# Fitting a nanobody to a CENP-V/GFA domain-containing protein

This site poses a problem of mixed chemistry: greasy side chains on the target's strands lie among acidic, basic and polar groups. A binder gains by shielding the greasy surface from water, but pays for any charge it buries without a partner. The target is a CENP-V/GFA domain-containing protein from Gammaproteobacteria, and the binder is a nanobody (VHH). All structures and binding outcomes here are computed, and none comes from an experiment.

Target sequence: MVTGSCICNTIEFEVAGDDFEVVQCHCSKCRRITGSTADAMIVVPRNTLTWIKGLESISTYKSENGGGRSFCGNCGGPLPNEDGDVYWVPAGILNGDYKATVKAHIYVGSKLPWEEIGGSAPQYEENVT

Starting nanobody: EVQLVESGGGLVQAGGSLRLSCAASGSISSFDFIGWYRQAPGKQRVVVASILLEVITLYSNSVKGRFTISRDNAKNTVYLQMNSLKPEDTAVYYCWLRRFNGEEYWGQGTQVTVSS

The two are predicted to dock like this:
Amino acid sequence: MVTGSCICNTIEFEVAGDDFEVVQCHCSKCRRITGSTADAMIVVPRNTLTWIKGLESISTYKSENGGGRSFCGNCGGPLPNEDGDVYWVPAGILNGDYKATVKAHIYVGSKLPWEEIGGSAPQYEENVT
Amino acid sequence: EVQLVESGGGLVQAGGSLRLSCAASGSISSFDFIGWYRQAPGKQRVVVASILLEVITLYSNSVKGRFTISRDNAKNTVYLQMNSLKPEDTAVYYCWLRRFNGEEYWGQGTQVTVSS
Repeated sequence: MVTGSCICNTIEFEVAGDDFEVVQCHCSKCRRITGSTADAMIVVPRNTLTWIKGLESISTYKSENGGGRSFCGNCGGPLPNEDGDVYWVPAGILNGDYKATVKAHIYVGSKLPWEEIGGSAPQYEENVT
Repeated sequence: EVQLVESGGGLVQAGGSLRLSCAASGSISSFDFIGWYRQAPGKQRVVVASILLEVITLYSNSVKGRFTISRDNAKNTVYLQMNSLKPEDTAVYYCWLRRFNGEEYWGQGTQVTVSS
């Protein structure tokens, strides 16, 4: 089990497993919603994530075009977002030592021009074709 | 509009293998989510395996290590290799494609029956 929380600790959750795959999305929407160079996402089955506390304080944004994000209503920190049978988990909010592998960088055609992407993971201009 | 046709189901003894195929009438490379669901009699349809964002592969705990999802974009076909089959795997198996905007397509299903 791996735990996570928002920065104010109002909301806590845990995820089953100890080895995760990360995709980093460099598209402009992901950059805007995170305020960063990319959104580093971990995807887990819905039934492997359990909310420990503060579920009632979660705020959710859904765009007209299908994307969504969940945030702590108190501090604004990003949280796992339910999407059908999965959760999209911001990779940076998981606690402790766990294994993670970056599987891909997607939409690198839209990355910030000053960013240099590190590591050896495949880079795709848009989605993998 | 994309149509999905599953094939490869049938009757198999426990411990055996089957390979399901899902032929799509259009390009599967335009979809963000590709997967297989199954529905046992009297149960809800549940996810078995999926490929997300073309690079993330997820499996339900009950099939992990035994089933493998794959895709062939040139043939517009999705596969499910099922090994070490158990009677609990008996279900109708459905192919599923979805885009981020929520647009999704389902096949009509193929029966898999695993006898002890």

Residues are numbered sequentially along each chain, with no antibody numbering scheme. Each trial makes a swap in the incumbent, the best binder so far, which stays in place unless the variant outperforms it.

## Trial 1: L58->F

Is L58->F likely to make the binder stickier toward the target?

Prediction: No, likely less sticky. In the binder's CDR2, L58 rests against target V43 and P45, while the phenylalanine variant cannot be placed reliably. Both side chains are hydrophobic, so the trouble may be the ring's larger, stiffer shape.

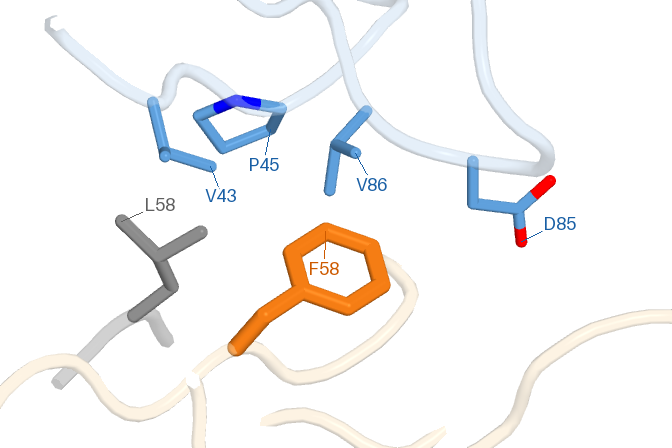
L58->F near target V43, P45, D85 and V86, with the old side chain gray, the new one orange and target residues blue. These views use one predicted model apiece and draw its polar contacts as dashes; a bond that most other predictions lack is treated as absent in the text.

## Trial 2: R98->G

How does R98->G alter the interaction with the target?

Prediction: The interaction is diminished. R98, in the binder's CDR3, forms a salt bridge with target D83. Glycine has no side chain to offer that acid, which probably explains why no dependable binding arrangement emerges.

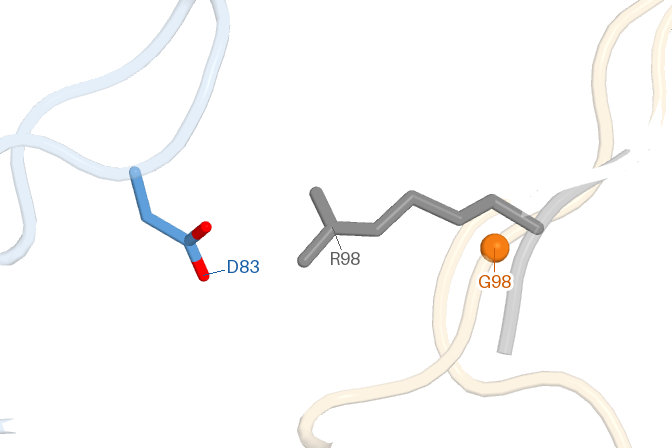
R98->G beside target D83.

## Trial 3: L53->Y

Does L53->Y make the association less stable?

Prediction: Yes, it becomes less stable. The binder's L53, in CDR2, lies against target W88. With tyrosine, the binder's placement is uncertain, perhaps because a broad ring with a polar tip fits poorly beside the tryptophan.

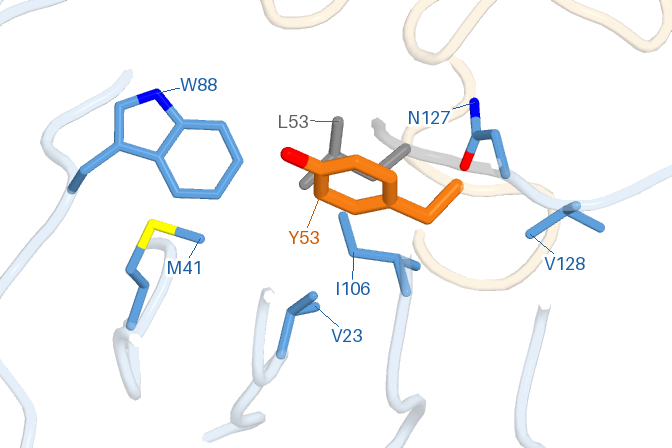
L53->Y among target V23, M41, W88 and I106.

## Trial 4: I56->K

Is the I56->K variant worse at binding than the incumbent?

Prediction: Yes, worse. I56 of the binder's CDR2 covers target V23 and V43, and the lysine variant yields no trustworthy complex. Valines cannot compensate a charge for the water it sheds, a likely source of the penalty.

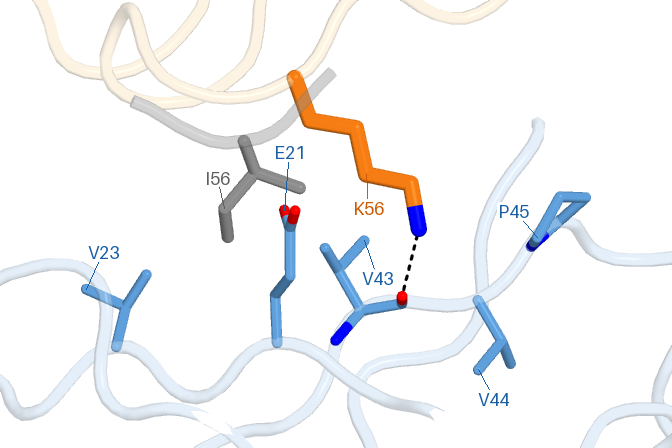
I56->K near target E21, V23, V43 and P45.

## Trial 5: V55->A

Does the V55->A variant bind more tightly or more loosely than the incumbent?

Prediction: More loosely. The binder's V55, also in CDR2, nestles against target K103, A104 and V128. The alanine variant has no well-defined position on the target, and its lone methyl group may be too small to fill that space.

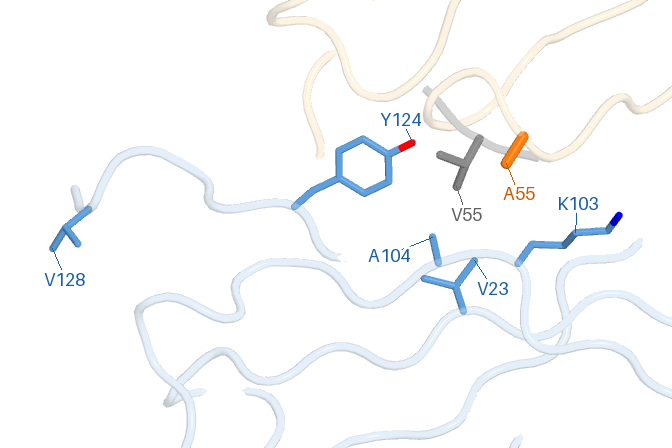
V55->A with target K103, A104 and V128 nearby.

## Trial 6: L53->S

Is L53->S likely to make the binder stickier?

Prediction: No, likely less sticky. Serine removes most of the hydrocarbon that binder L53 lays against target W88, and the modelled complex becomes unreliable. Since tyrosine also loses, this spot appears to suit a medium-sized nonpolar side chain.

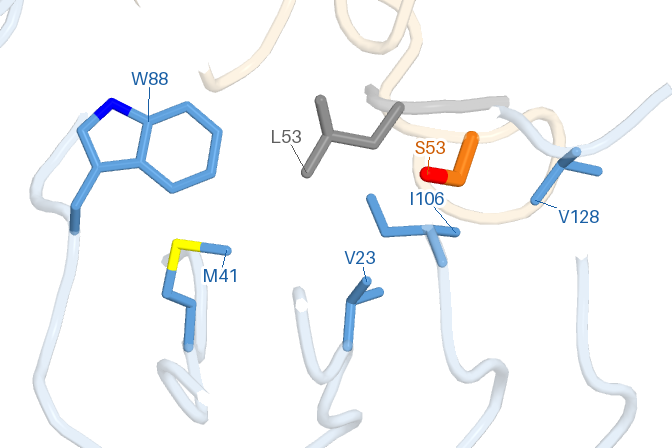
L53->S among target V23, M41, W88 and I106.

## Trial 7: D32->H

What does D32->H do to the interaction?

Prediction: The interaction is enhanced, and this variant becomes the incumbent. In the binder's CDR1, D32 hydrogen-bonds to target N127, which histidine only grazes. Elsewhere, binder L52 gains contact with target V86, and binder E54 gains a hydrogen bond to target T129. The benefit may come from those adjustments or from shedding a negative charge near an acidic site.

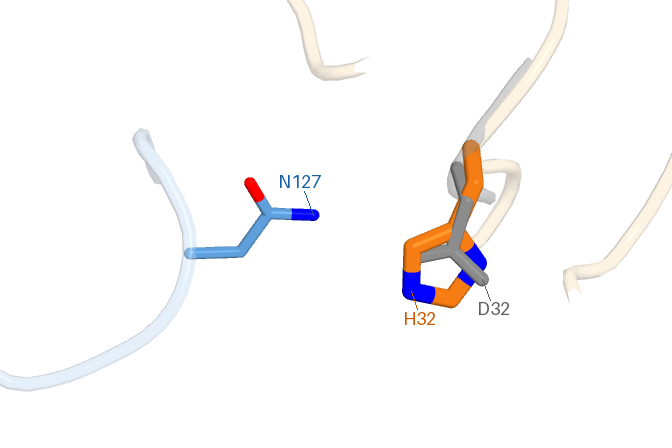
D32->H beside target N127.

## Trial 8: R98->H

Does R98->H destabilize the association?

Prediction: Yes, it becomes far less stable. The incumbent pairs its R98 with target D83, whereas the variant finds no convincing fit. Histidine is shorter than arginine and mostly uncharged at neutral pH, so it is probably a poor partner for the aspartate.

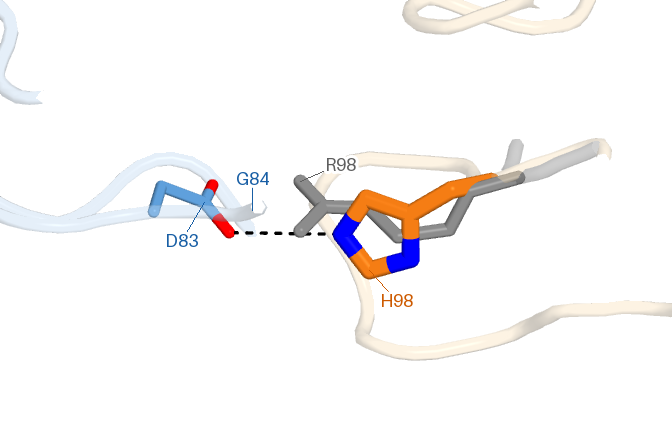
R98->H near target D83 and G84.

## Trial 9: L53->Y

With H32 now in the binder, is the L53->Y variant worse at binding than the incumbent?

Prediction: Yes, far worse. Binder L53 now touches target V23 as well as W88, and tyrosine again leaves the binding geometry unresolved. The repeat suggests that the mismatch belongs to this position, whichever of the two CDR1 sequences accompanies it.

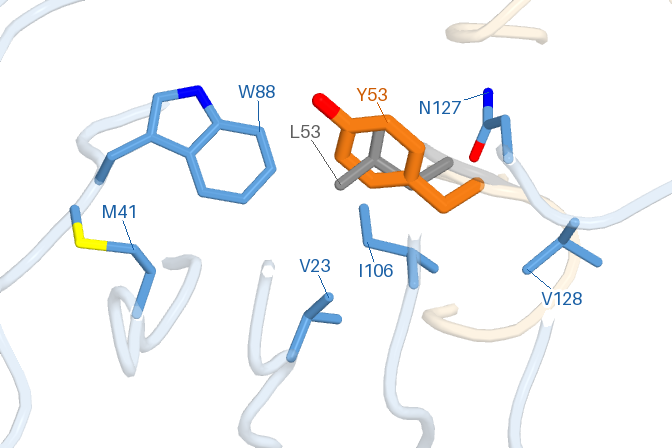
L53->Y with target V23, W88, I106 and V128 around it.

## Trial 10: F100->G

Does the F100->G variant hold the target more tightly or more loosely than the incumbent?

Prediction: More loosely. F100, in the binder's CDR3, leans on target G67, while glycine merely brushes target N65. Binder E54 also loses its hydrogen bond and packing with target T129. Removing the ring may both cost contact surface and make the loop floppier.

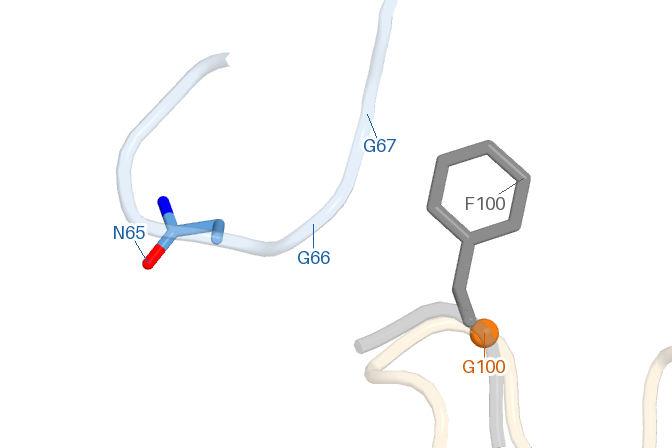
F100->G near target N65, G66 and G67.

## Trial 11: R98->L

Is R98->L likely to give a stickier binder?

Prediction: No, likely much less sticky. Leucine keeps some bulk but cannot reproduce the salt bridge from binder R98 to target D83, and no credible complex results. Glycine, histidine and leucine all lose here, which points to arginine's combination of reach and positive charge.

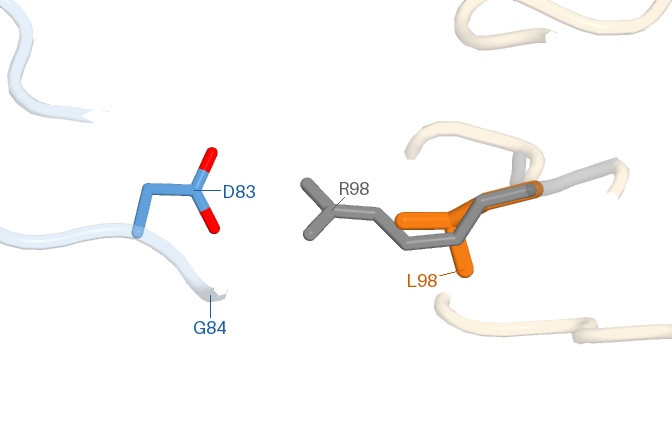
R98->L laid onto the earlier design's pose, near target D83 and G84.

## Trial 12: F33->V

How does F33->V change the interaction?

Prediction: The interaction is diminished. F33 of the binder's CDR1 sits against target W88. Valine gives that up and only skims target D83. Binder H32 picks up a hydrogen bond to the same aspartate, apparently too little to offset the swap.

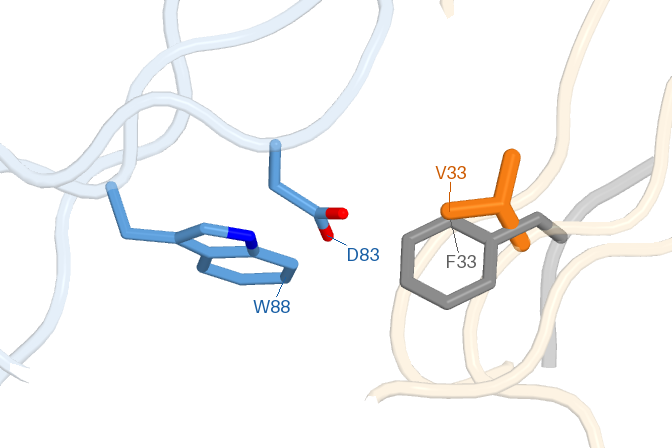
F33->V with target D83 and W88.

## Trial 13: E54->N

Does E54->N make the complex less stable?

Prediction: No, it becomes more stable, and the swap joins D32->H in the incumbent. In the binder's CDR2, E54 touches target V128 and T129 and hydrogen-bonds to the latter. Asparagine stays against V128 and bonds to its backbone instead. A shorter, neutral amide that can donate hydrogen bonds may suit this end of the target chain better than an acid.

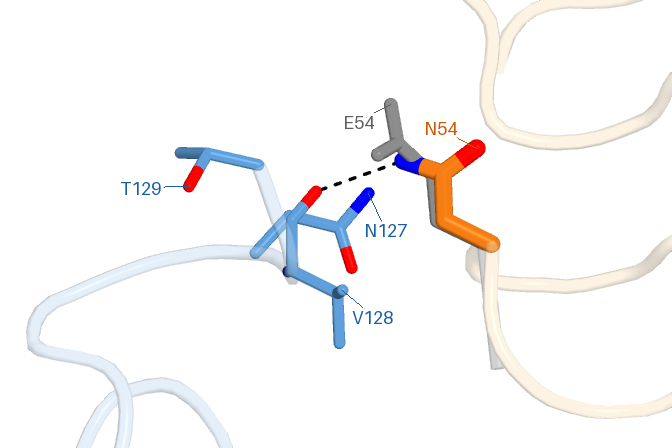
E54->N alongside target N127, V128 and T129.

## Trial 14: F100->L

Is the F100->L variant a poorer binder than the incumbent?

Prediction: No, they are comparable, and the swap is not kept. Binder F100 now makes only glancing contact with target N65, and leucine does likewise with target N65 and G66. Binder H32 gains a hydrogen bond to target Y107, and binder L52 meets target V43, without net benefit. Given the loss with glycine, some bulk seems useful here, though it need not be aromatic.

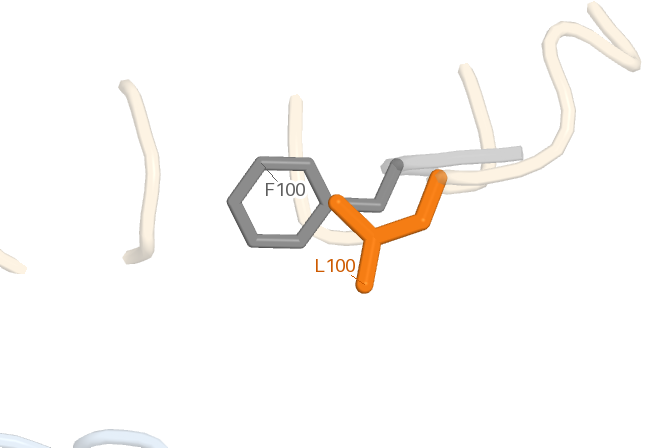
F100->L, with no target residue close enough to be drawn.

## Trial 15: I56->R

Does I56->R leave the binder attached more tightly or more loosely?

Prediction: Far more loosely. Binder I56 lies over target V23 and V43, and the arginine variant cannot be positioned with any certainty. As with lysine, a long, positively charged side chain seems ill suited to this greasy patch, even with target E21 nearby.

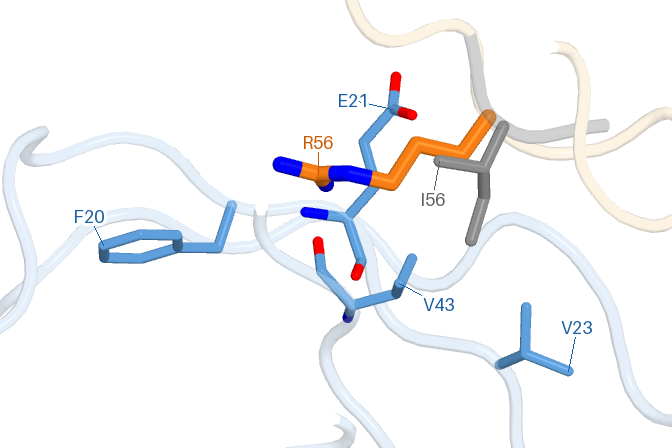
I56->R laid onto the earlier design's pose, near target F20, E21, V23 and V43.

## Trial 16: L52->Y

Is L52->Y likely to make the nanobody stickier?

Prediction: Yes, likely stickier, and the swap is carried forward. The incumbent's L52, in CDR2, contacts target V86 and W88. Tyrosine keeps both and also reaches target V43, so its ring plausibly covers the hydrophobic strands more fully. Other gains may contribute: binder H32 hydrogen-bonds to target Y107, and binder L53 meets target I106.

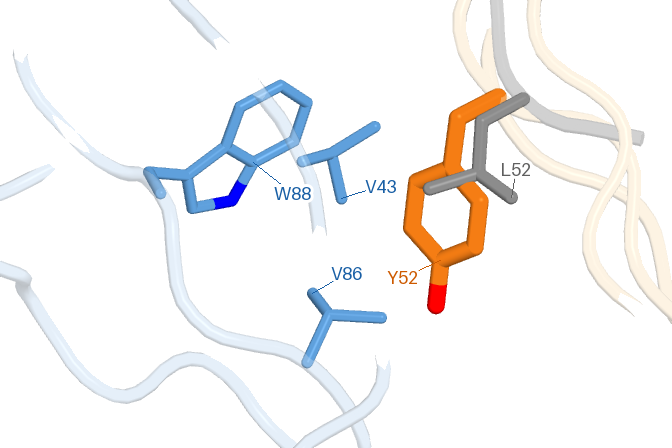
L52->Y with target V43, V86 and W88.

## Trial 17: F33->D

What effect does F33->D have on the interaction?

Prediction: The interaction is enhanced, making this variant the incumbent. Binder F33 rests on target W88, whereas aspartate has no lasting contact with the target. The bond from binder H32 to target Y107 disappears, as does the contact of binder L53 with target I106. These contacts do not explain the improvement.

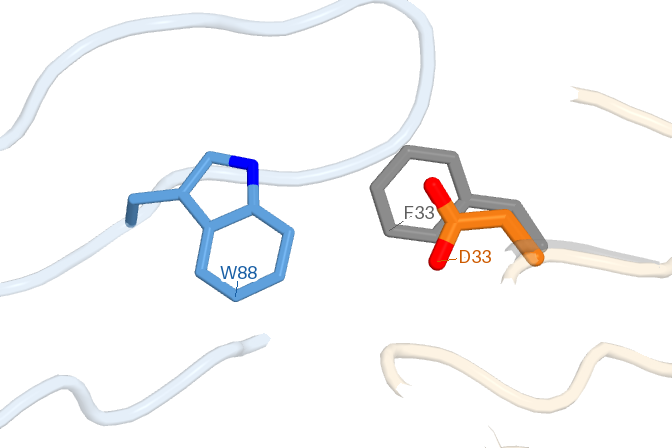
F33->D near target W88.

## Which design comes out on top?

The best design carries D32->H + F33->D + L52->Y + E54->N. It is predicted to bind far better than the starting nanobody, and its interface is modelled with confidence.

Final nanobody: EVQLVESGGGLVQAGGSLRLSCAASGSISSFHDIGWYRQAPGKQRVVVASIYLNVITLYSNSVKGRFTISRDNAKNTVYLQMNSLKPEDTAVYYCWLRRFNGEEYWGQGTQVTVSS

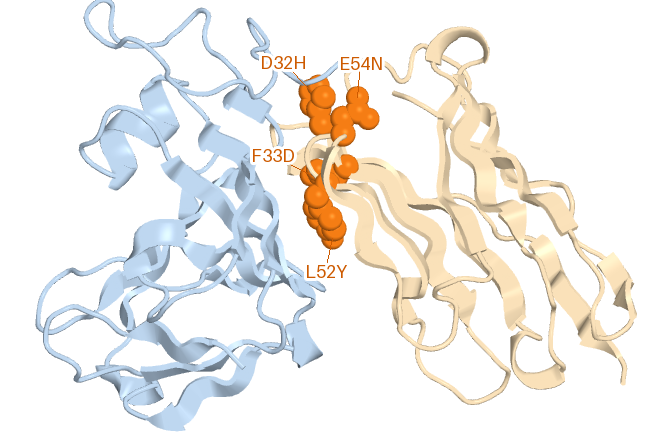
The whole final complex, with the target pale blue, the binder pale orange and side chains that differ from the start as orange spheres.

## What does this target want from a binder?

The predictions favor a largely hydrophobic CDR2 shaped to the target's strands. Binder Y52 spans target V43, V86 and W88, while binder L53 lies on target V23 and W88. Binder V55 meets target K103 and V128, binder I56 covers the area around target V23 and V43, and binder L58 rests on target P45. A larger aromatic ring is favored at binder position 52, but the original branched aliphatic side chains beat every replacement tried at 53, 55, 56 and 58.

Around that core, the predictions favor well-matched polar partners: arginine at binder position 98 for target D83, and a neutral amide at binder position 54 for the backbone of target V128. The binder's framework residues Y37 and V47 contact target D85, the tyrosine with a hydrogen bond, though no trial tests them.

Other preferences are harder to trace to contacts. Binder H32 is favored over aspartate and ends up hydrogen-bonded to target N127. Binder F100 ends up against target Y107, although leucine does about as well when tried. At binder position 33, aspartate wins and valine loses, in different incumbents, so simply removing the ring is no general recipe.

The predictions argue against a positive charge at binder position 56, tyrosine or serine at 53, phenylalanine at 58, trimming 55 to alanine or 100 to glycine, and giving up the salt bridge at 98.